# Fitting a two-helix binder to a bacterial tail assembly chaperone

How do you cover a greasy patch when charged groups crowd around it? That was the chemical problem at this site on a bacterial tail assembly chaperone, where aromatic and aliphatic side chains lay among acids and bases. Burying hydrocarbon is generally favorable, but taking water away from a charge is costly unless you offer it a partner.

Here was the target: MSLTREQILQVDDIKTEIVPVPEWDGEVIVRTMTGTDRDIWDNLLYKEGKVNFLDNTRARLLACTIIDEDDNLVFSEDDIVALGKKSSLAINRIFDVAKRLNGLGSEQIEDLEKNSEETQGEDSISD

And here was the starting minibinder, 65 residues long: DAEEERRLRKKLRDLLEAKREIKALLRKVKESGDDPEKISELEDQLDVVEFYIRDTIQKLRRARQ

Here is the predicted structure of the unmutated complex.
């Protein structure tokens, strides 16, 4: 049964998660990127026609996923360098949640286990 | 559209180059010492690059159909 315009626009399809950050004596709210957030993130990776994955990669995702209580992004592009200078442990904790909410993190966990099973394994062959 | 396909192919080449650079750095860090924080950072960068490679391949398949 296909959805109506009103059903699509009214449904809340964004997941959020509160992440404690002891290093900052507080917490942040992390959410799934909207279509607009994803466009911002894509633009941050392609400055001057180049892909830039070595500079502040984790901070770039944080800037597109951390929101306040009014559902607005807390950071902007101007904040990415400063954000990248914060605690690596705090950045990693938030980044892992952002990856999971946006479909990146689940494969990373399995990849770690898969590295120990990467030889032609028992269950990967049995259809 | 031929122009969109060319744009996506260039993007894919740039992404594959980035992946090679990250893997080379990861290999050097693993050889030179036990630095799990740097390894984790490089693995996170690789996850982002691989996500974009898959996204770009999917767009290329649609552009060619």
């Amino acid at each position: 049964m296909s959805l109506t315009r009103e059903q699509i626009l009214q449904v809340d399809d964004i997941k959020t998660e509160i992440v404690p950050v002891p290093e900052w004596d507080g917490e942040v709210i992390v959410r799934t990127m909207t279509g607009t957030d994803r466009d911002i993130w894509d633009n941050l990776l392609y400055k001057e026609g180049k892909v830039n994955f070595l500079d502040n990669t984790r901070a770039r995702l944080l800037a597109c996923t951390i929101i306040d209580e009014d559902d607005n992004l807390v950071f902007s592009e101007d904040d990415i360098v400063a954000l990248g200078k914060k605690s690596s442990l705090a950045i990693n904790r938030i980044f892992d949640v952002a990856k999971r909410l946006n479909g990146l993190g689940s494969e990373q966990i399995e990849d770690l286990e898969k590295n120990s099973e990467e030889t032609q394994g028992e269950d990967s062959i049995s259809d | 559209d031929a122009e969109e396909e060319r744009r996506l192919r260039k993007k894919l080449r740039d992404l594959l180059e980035a992946k090679r650079e990250i893997k080379a750095l990861l290999r050097k860090v693993k050889e030179s010492g036990d630095d799990p924080e740097k390894i984790s950072e490089l693995e996170d960068q690789l996850d982002v690059v691989e996500f974009y490679i898959r996204d770009t391949i999917q767009k290329l398949r649609r552009a060619r159909q």

Every structure and binding outcome I describe was a computer prediction, not a measurement. Each step was made on the best design so far, which I'll call the working design, and judged against it. At the outset, the model could not place the binder on the target with confidence.

## Step 1: Y52F

For Y52F, the model expected binding to rise. A defined pose appeared, with the binder's F52, on helix 2, resting against the target's W41, D42 and L45. Only a hydroxyl had been removed, so I suspect that this spot suited a wholly nonpolar ring, though there were no reliable earlier contacts to compare. The mutation was kept.

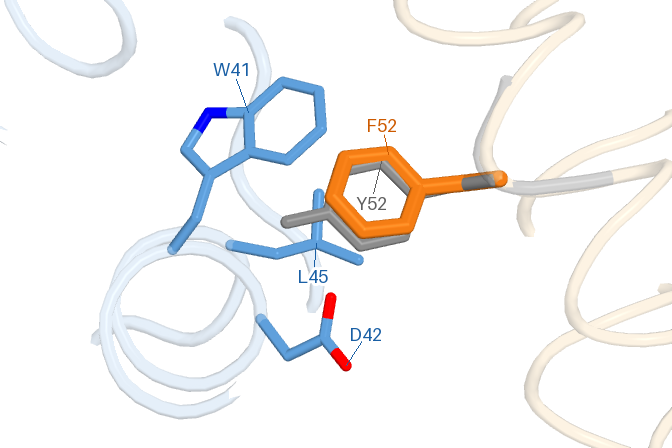
Y52F beside target W41, D42 and L45, with the old binder laid onto the new pose; in all close-ups, old side chains are gray, new ones orange and target residues blue. Only one of the repeated predictions is pictured each time, with dashes for its possible hydrogen bonds; a bond that most other predictions lack is treated as absent in the text.

## Step 2: K59Q

When K59Q was introduced, the predicted verdict was essentially no change. The lysine on helix 2 had formed a salt bridge with target D42 while sitting near the like charge of target R38. Glutamine gave up both, so perhaps the effects cancelled. Binder Q45 gained a hydrogen bond to the backbone of target F53, but the working design kept K59.

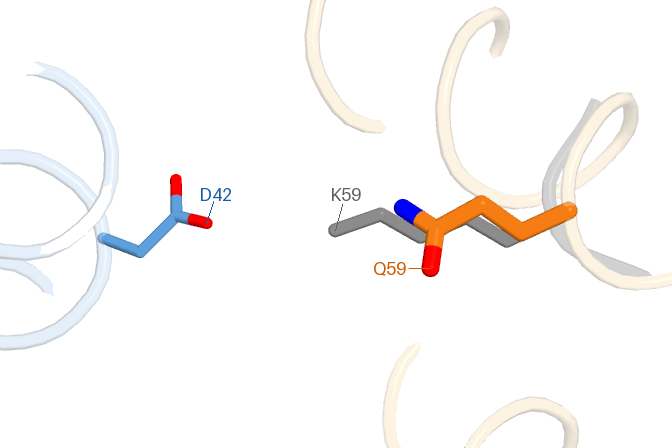
K59Q with target D42.

## Step 3: D14N+R20K+D44L

The D14N+R20K+D44L variant was modelled to bind far worse, and its pose became uncertain. On helix 1, D14 had touched target V51, while R20 had no lasting partner. On helix 2, D44 had lain against target F95 and formed salt bridges with target R58 and K99, despite the target's D96 nearby. Losing those bridges seemed the likeliest cause, although no mutation was isolated. All three were dropped.

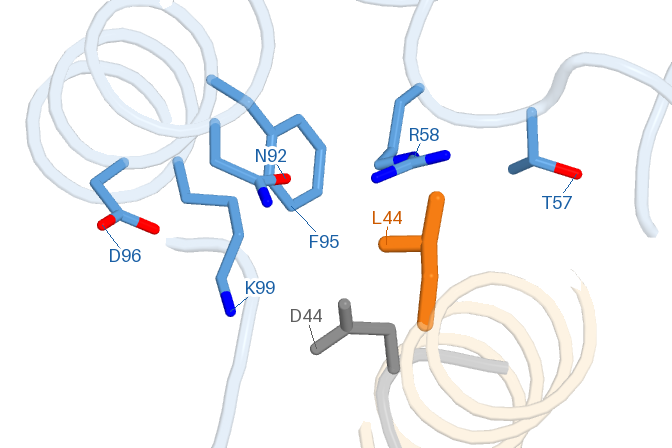
D44L among target T57, R58, N92, F95, D96 and K99.

## Step 4: V49A

If I had to sum up the prediction for V49A in a word, it'd be better. This helix 2 position touched target F53 both before and after. Meanwhile, binder L15 reached target V51, and binder Q45 hydrogen-bonded to the backbone of target F53. The smaller side chain may have let that target loop settle closer. A49 was carried forward.

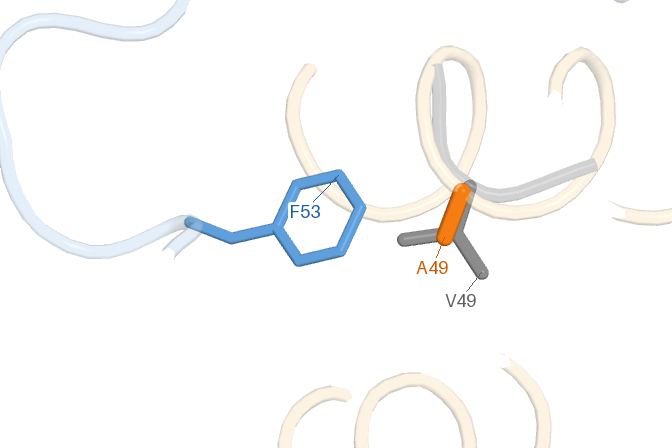
V49A next to target F53.

## Step 5: A18G+Q45S+I57R

With A18G+Q45S+I57R on the binder, computed affinity increased over the working design. On helix 1, glycine only grazed target F53, where alanine had rested against it. On helix 2, serine kept the hydrogen bond to that residue's backbone but lost glutamine's packing against target T57. Arginine, replacing an unengaged isoleucine, formed a salt bridge with target E122.

The pose also shifted, bringing binder L25 onto target L54 and easing binder D55 away from the like charge of target D42. Extra room and better charge pairing could both have helped, so I can't divide the credit. All three mutations stayed.

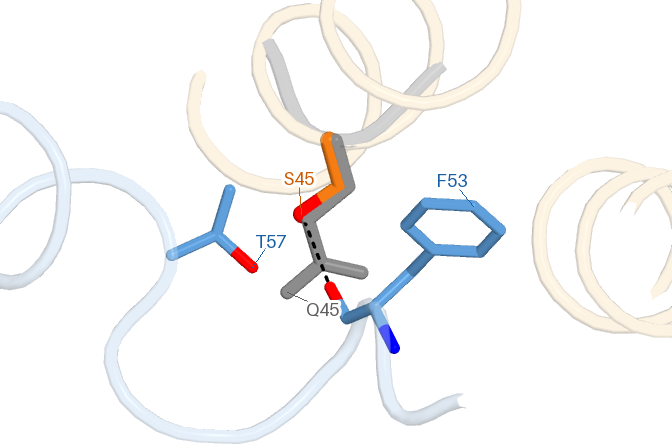
Q45S with target F53 and T57, the old binder overlaid on the new pose.

## Step 6: D55P

With D55P in this binder, predicted binding went down sharply. The aspartate's salt bridge to target R38 vanished, as did the packing of binder D47 against target K99. Proline also lacks the backbone hydrogen that helices rely on, so it may have distorted helix 2. The working design retained D55.

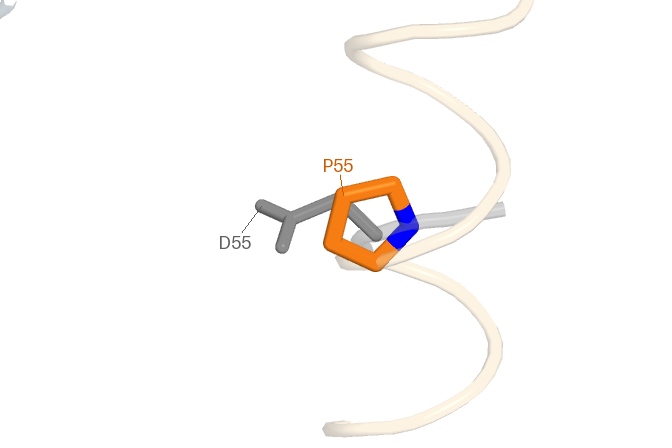
D55P, the old binder overlaid on the new pose, with no target residue near enough to draw.

## Step 7: G18S

For G18S, the model expected binding to fall steeply. Serine made fuller contact with target F53 than glycine had, and binder S45 and F52 also met that ring, while binder D47 lost its packing against target K99. Why would more contact hurt? Possibly a polar hydroxyl fitted poorly in tight, nonpolar surroundings. Glycine stayed.

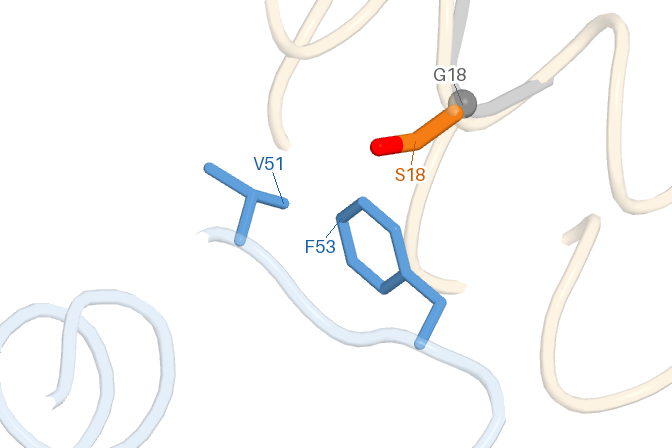
G18S near target V51 and F53.

## Step 8: I22Y

When I22Y was introduced, the computed verdict was severe impairment. Isoleucine on helix 1 had leaned on target F53, whereas tyrosine lay against target L54. Binder L25 lost its own contact with that leucine, and binder S45 lost its hydrogen bond to the target backbone. I read this as a bulky ring disturbing its neighbors' fit. It was discarded.

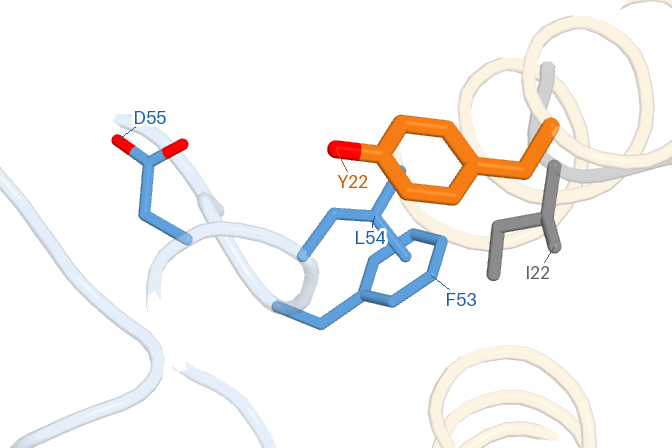
I22Y with target F53, L54 and D55.

## Step 9: E50M

The E50M variant was predicted to bind about as well as the working design. Glutamate on helix 2 had no steady partner, and methionine reached target L112. That contact lay outside the main patch and apparently added little, so E50 remained.

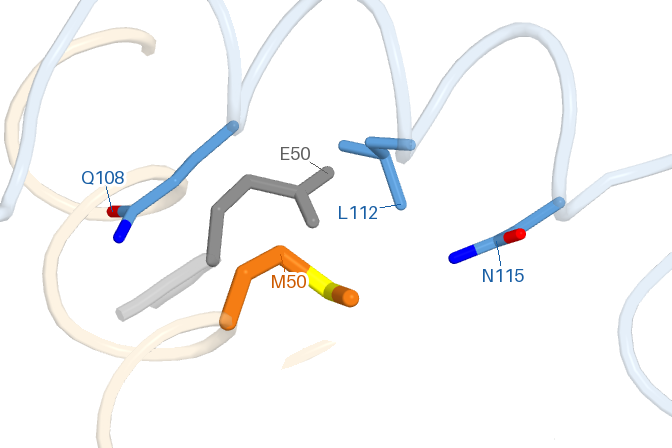
E50M with target Q108, L112 and N115.

## Step 10: K11Y+E50S+F52A

To sum up the prediction for K11Y+E50S+F52A, I'd need two words: much worse. K11 on helix 1 had only brushed target L45 and Y46; tyrosine settled against target Y46 and V51, and the new serine met target I109. Alanine, however, lost all the contacts that binder F52 had made with target W41, D42 and L45. Uncovering that patch was plausibly costly, though the other mutations could have contributed. None was kept.

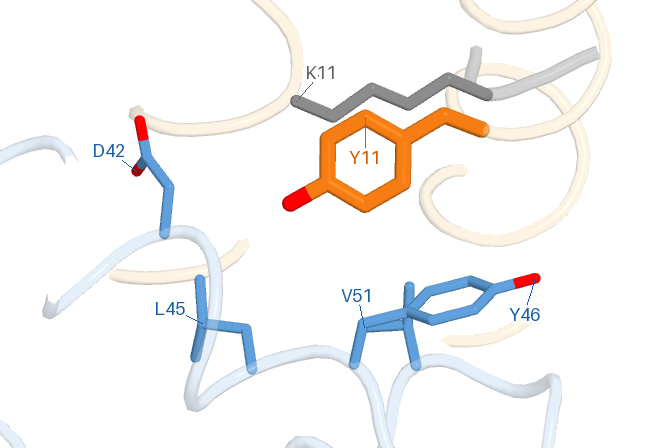
K11Y with target D42, L45, Y46 and V51.

## Step 11: E41Q

With E41Q on the binder, modelled affinity roughly matched the working design. Both side chains lay against target R58 from helix 2, which suggested that this contact did not need a negative charge. The working design went on unchanged.

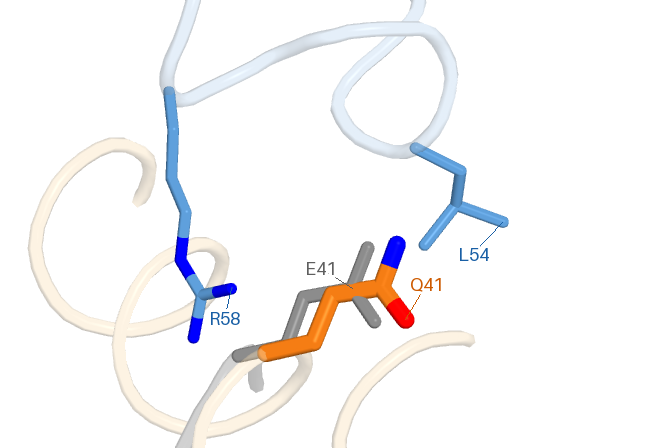
E41Q beside target L54 and R58.

## Step 12: R13T

With R13T in this binder, predicted binding stayed put. Arginine on helix 1 had made no lasting contact, and threonine merely skimmed target E122, while binder D55 drew near the like charge of target D42. The position seemed peripheral, and R13 was retained.

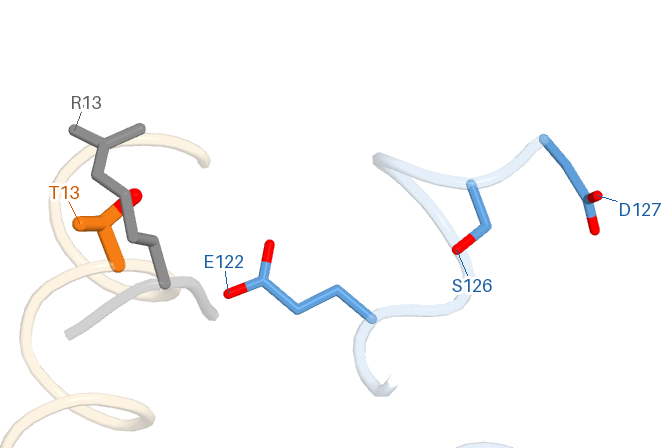
R13T with target E122, S126 and D127.

## Step 13: D14A+L15V+E41Q

For D14A+L15V+E41Q, the model expected binding to rise. On helix 1, an aspartate that had hardly reached target V51 became an alanine nestled against target Y46, and valine preserved leucine's contacts with target V51 and F53. The glutamine only grazed target R58. Elsewhere, binder K11 gained a salt bridge to target D42, binder E21 met target L54, and binder F52 reached target F53.

Since E41Q alone had been neutral, I suspect the two smaller side chains helped helix 1 seat itself, although neither was tested separately. All three entered the working design.

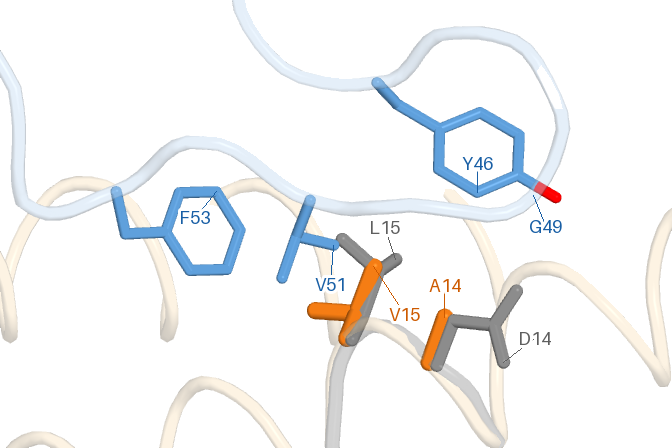
L15V and D14A with target Y46, G49, V51 and F53, the old binder overlaid on the new pose.

## Step 14: E50T

When E50T was introduced, the predicted verdict was no real change. Threonine brushed target I109, where glutamate had held nothing steadily. As with methionine, a new contact from this position seemed to matter little, and the mutation was left behind.

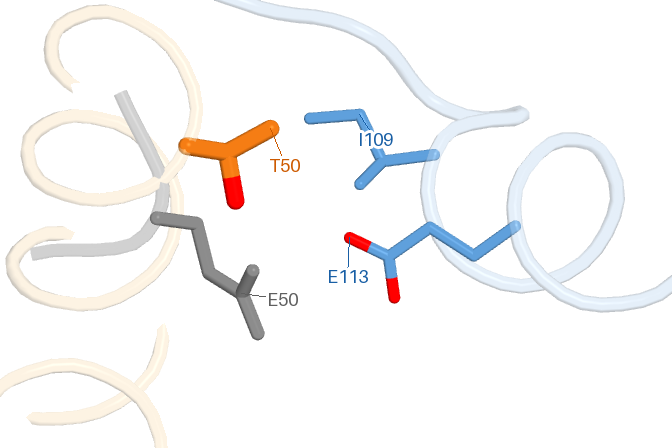
E50T with target I109 and E113.

## Step 15: E5V+K11Y+K19Y

The E5V+K11Y+K19Y variant was computed to bind worse. Along helix 1, position 5 stayed clear of the target, and the previously unengaged position 19 just reached target F53. Tyrosine at position 11 kept contact with target Y46 and added target V51, but forfeited the salt bridge to target D42. That loss was my main suspect, and the set was rejected.

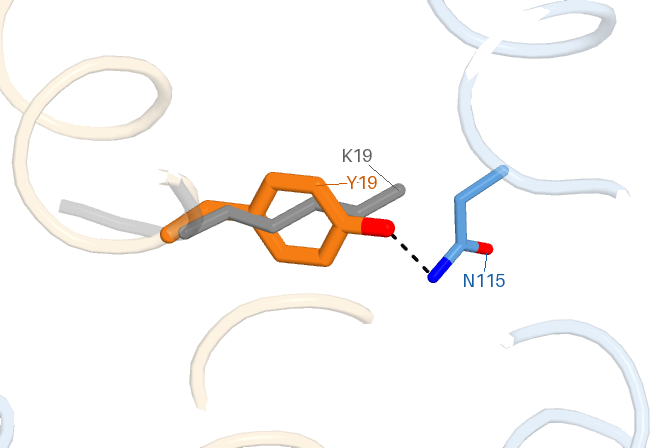
K19Y with target N115, the old binder overlaid on the new pose.

## Step 16: K11Y

My summary of the prediction for K11Y alone would be far worse. Again the ring lay against target Y46 and V51, and again the bridge to target D42 disappeared. With the mutation isolated, I could infer that aromatic packing was a poor substitute for what lysine offered. The contacts did not explain why the preceding triple suffered less. K11 stayed.

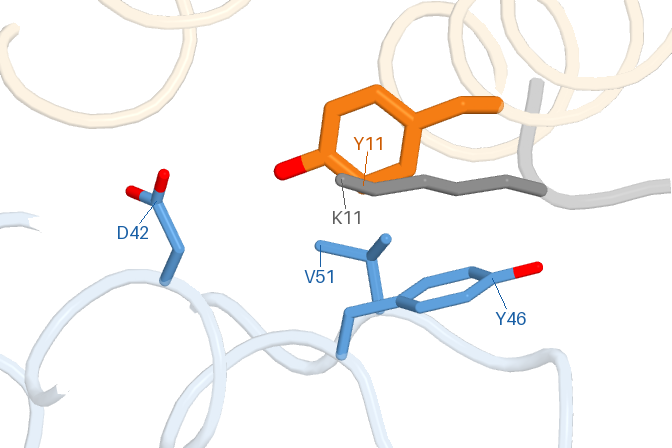
K11Y beside target D42, Y46 and V51.

## Step 17: K19Y+P36K+L46F

With K19Y+P36K+L46F on the binder, expected affinity was about level with the working design. None of the old side chains had engaged the target steadily, and the new K36 on helix 2 didn't either. In a shifted pose, binder Y19 and F46 met target I109, and binder K23 formed a salt bridge with target E113. These and other outlying contacts brought no apparent net benefit, and the mutations were not adopted.

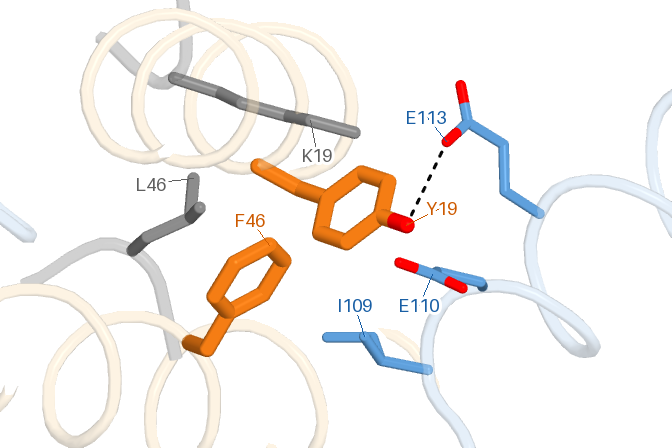
K19Y and L46F with target I109, E110 and E113.

## Step 18: K11Y+L25A+E43Q

With K11Y+L25A+E43Q in this binder, predicted binding went down a long way. Tyrosine again touched target Y46 without the bridge to target D42. Alanine scarcely reached target L54, which leucine had covered, while position 43 on helix 2 remained unengaged. Despite some gains elsewhere, binder E21 lost target L54 and binder F52 lost target F53. K11Y alone had caused a large fall, so I couldn't tell what the others cost. All were dropped.

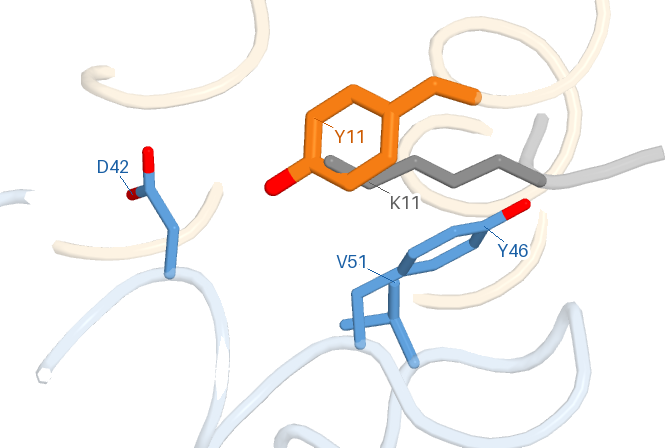
K11Y near target D42, Y46 and V51.

## Y52F+V49A+A18G+Q45S+I57R+D14A+L15V+E41Q

The best design overall came from step 13. It had a confidently modelled interface and was predicted to bind far better than the start.

Here was its sequence: DAEEERRLRKKLRAVLEGKREIKALLRKVKESGDDPEKISQLEDSLDVAEFFIRDTRQKLRRARQ

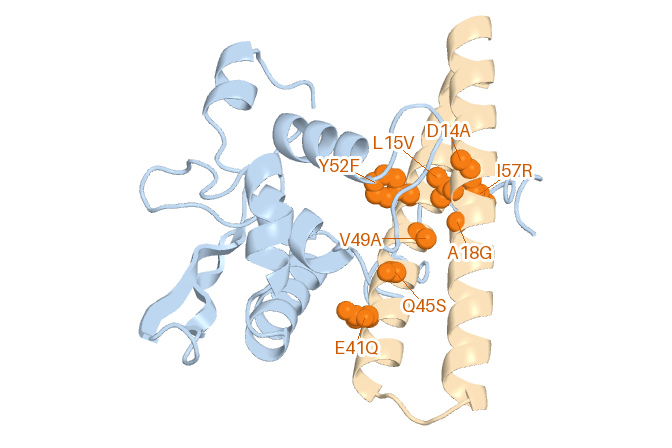
The whole final complex, with the target pale blue, the binder pale orange and side chains that differ from the start as orange spheres.

So what did this target want? The predictions favored a nonpolar center on binder helix 2, with F52 against target W41, L45 and F53, supported by binder V48 and F51. Binder V15, I22 and L25 covered the target loop bearing V51, F53 and L54. Around them, small binder side chains were favored: A49 and G18 on the evidence of single mutations, and A14 and the hydrogen-bonding S45 only within combinations.

At the rim, the predictions favored complementary charges. Binder K11 paired with target D42, binder D44 with target R58 and K99, and binder D55 with target R38. The binder's E37, D47 and R57 added bridges to the target's R58, K99 and E122, respectively, though these were never tested singly.

The model disfavored tyrosine at binder positions 11, 22 and 52, serine at 18, proline at 55, and combinations that removed D44 or F52. Extra contacts toward target I109 and L112 earned no predicted gain. What it favored was a close, uncrowded fit over the target's aromatic rings, with partners for the charges around them.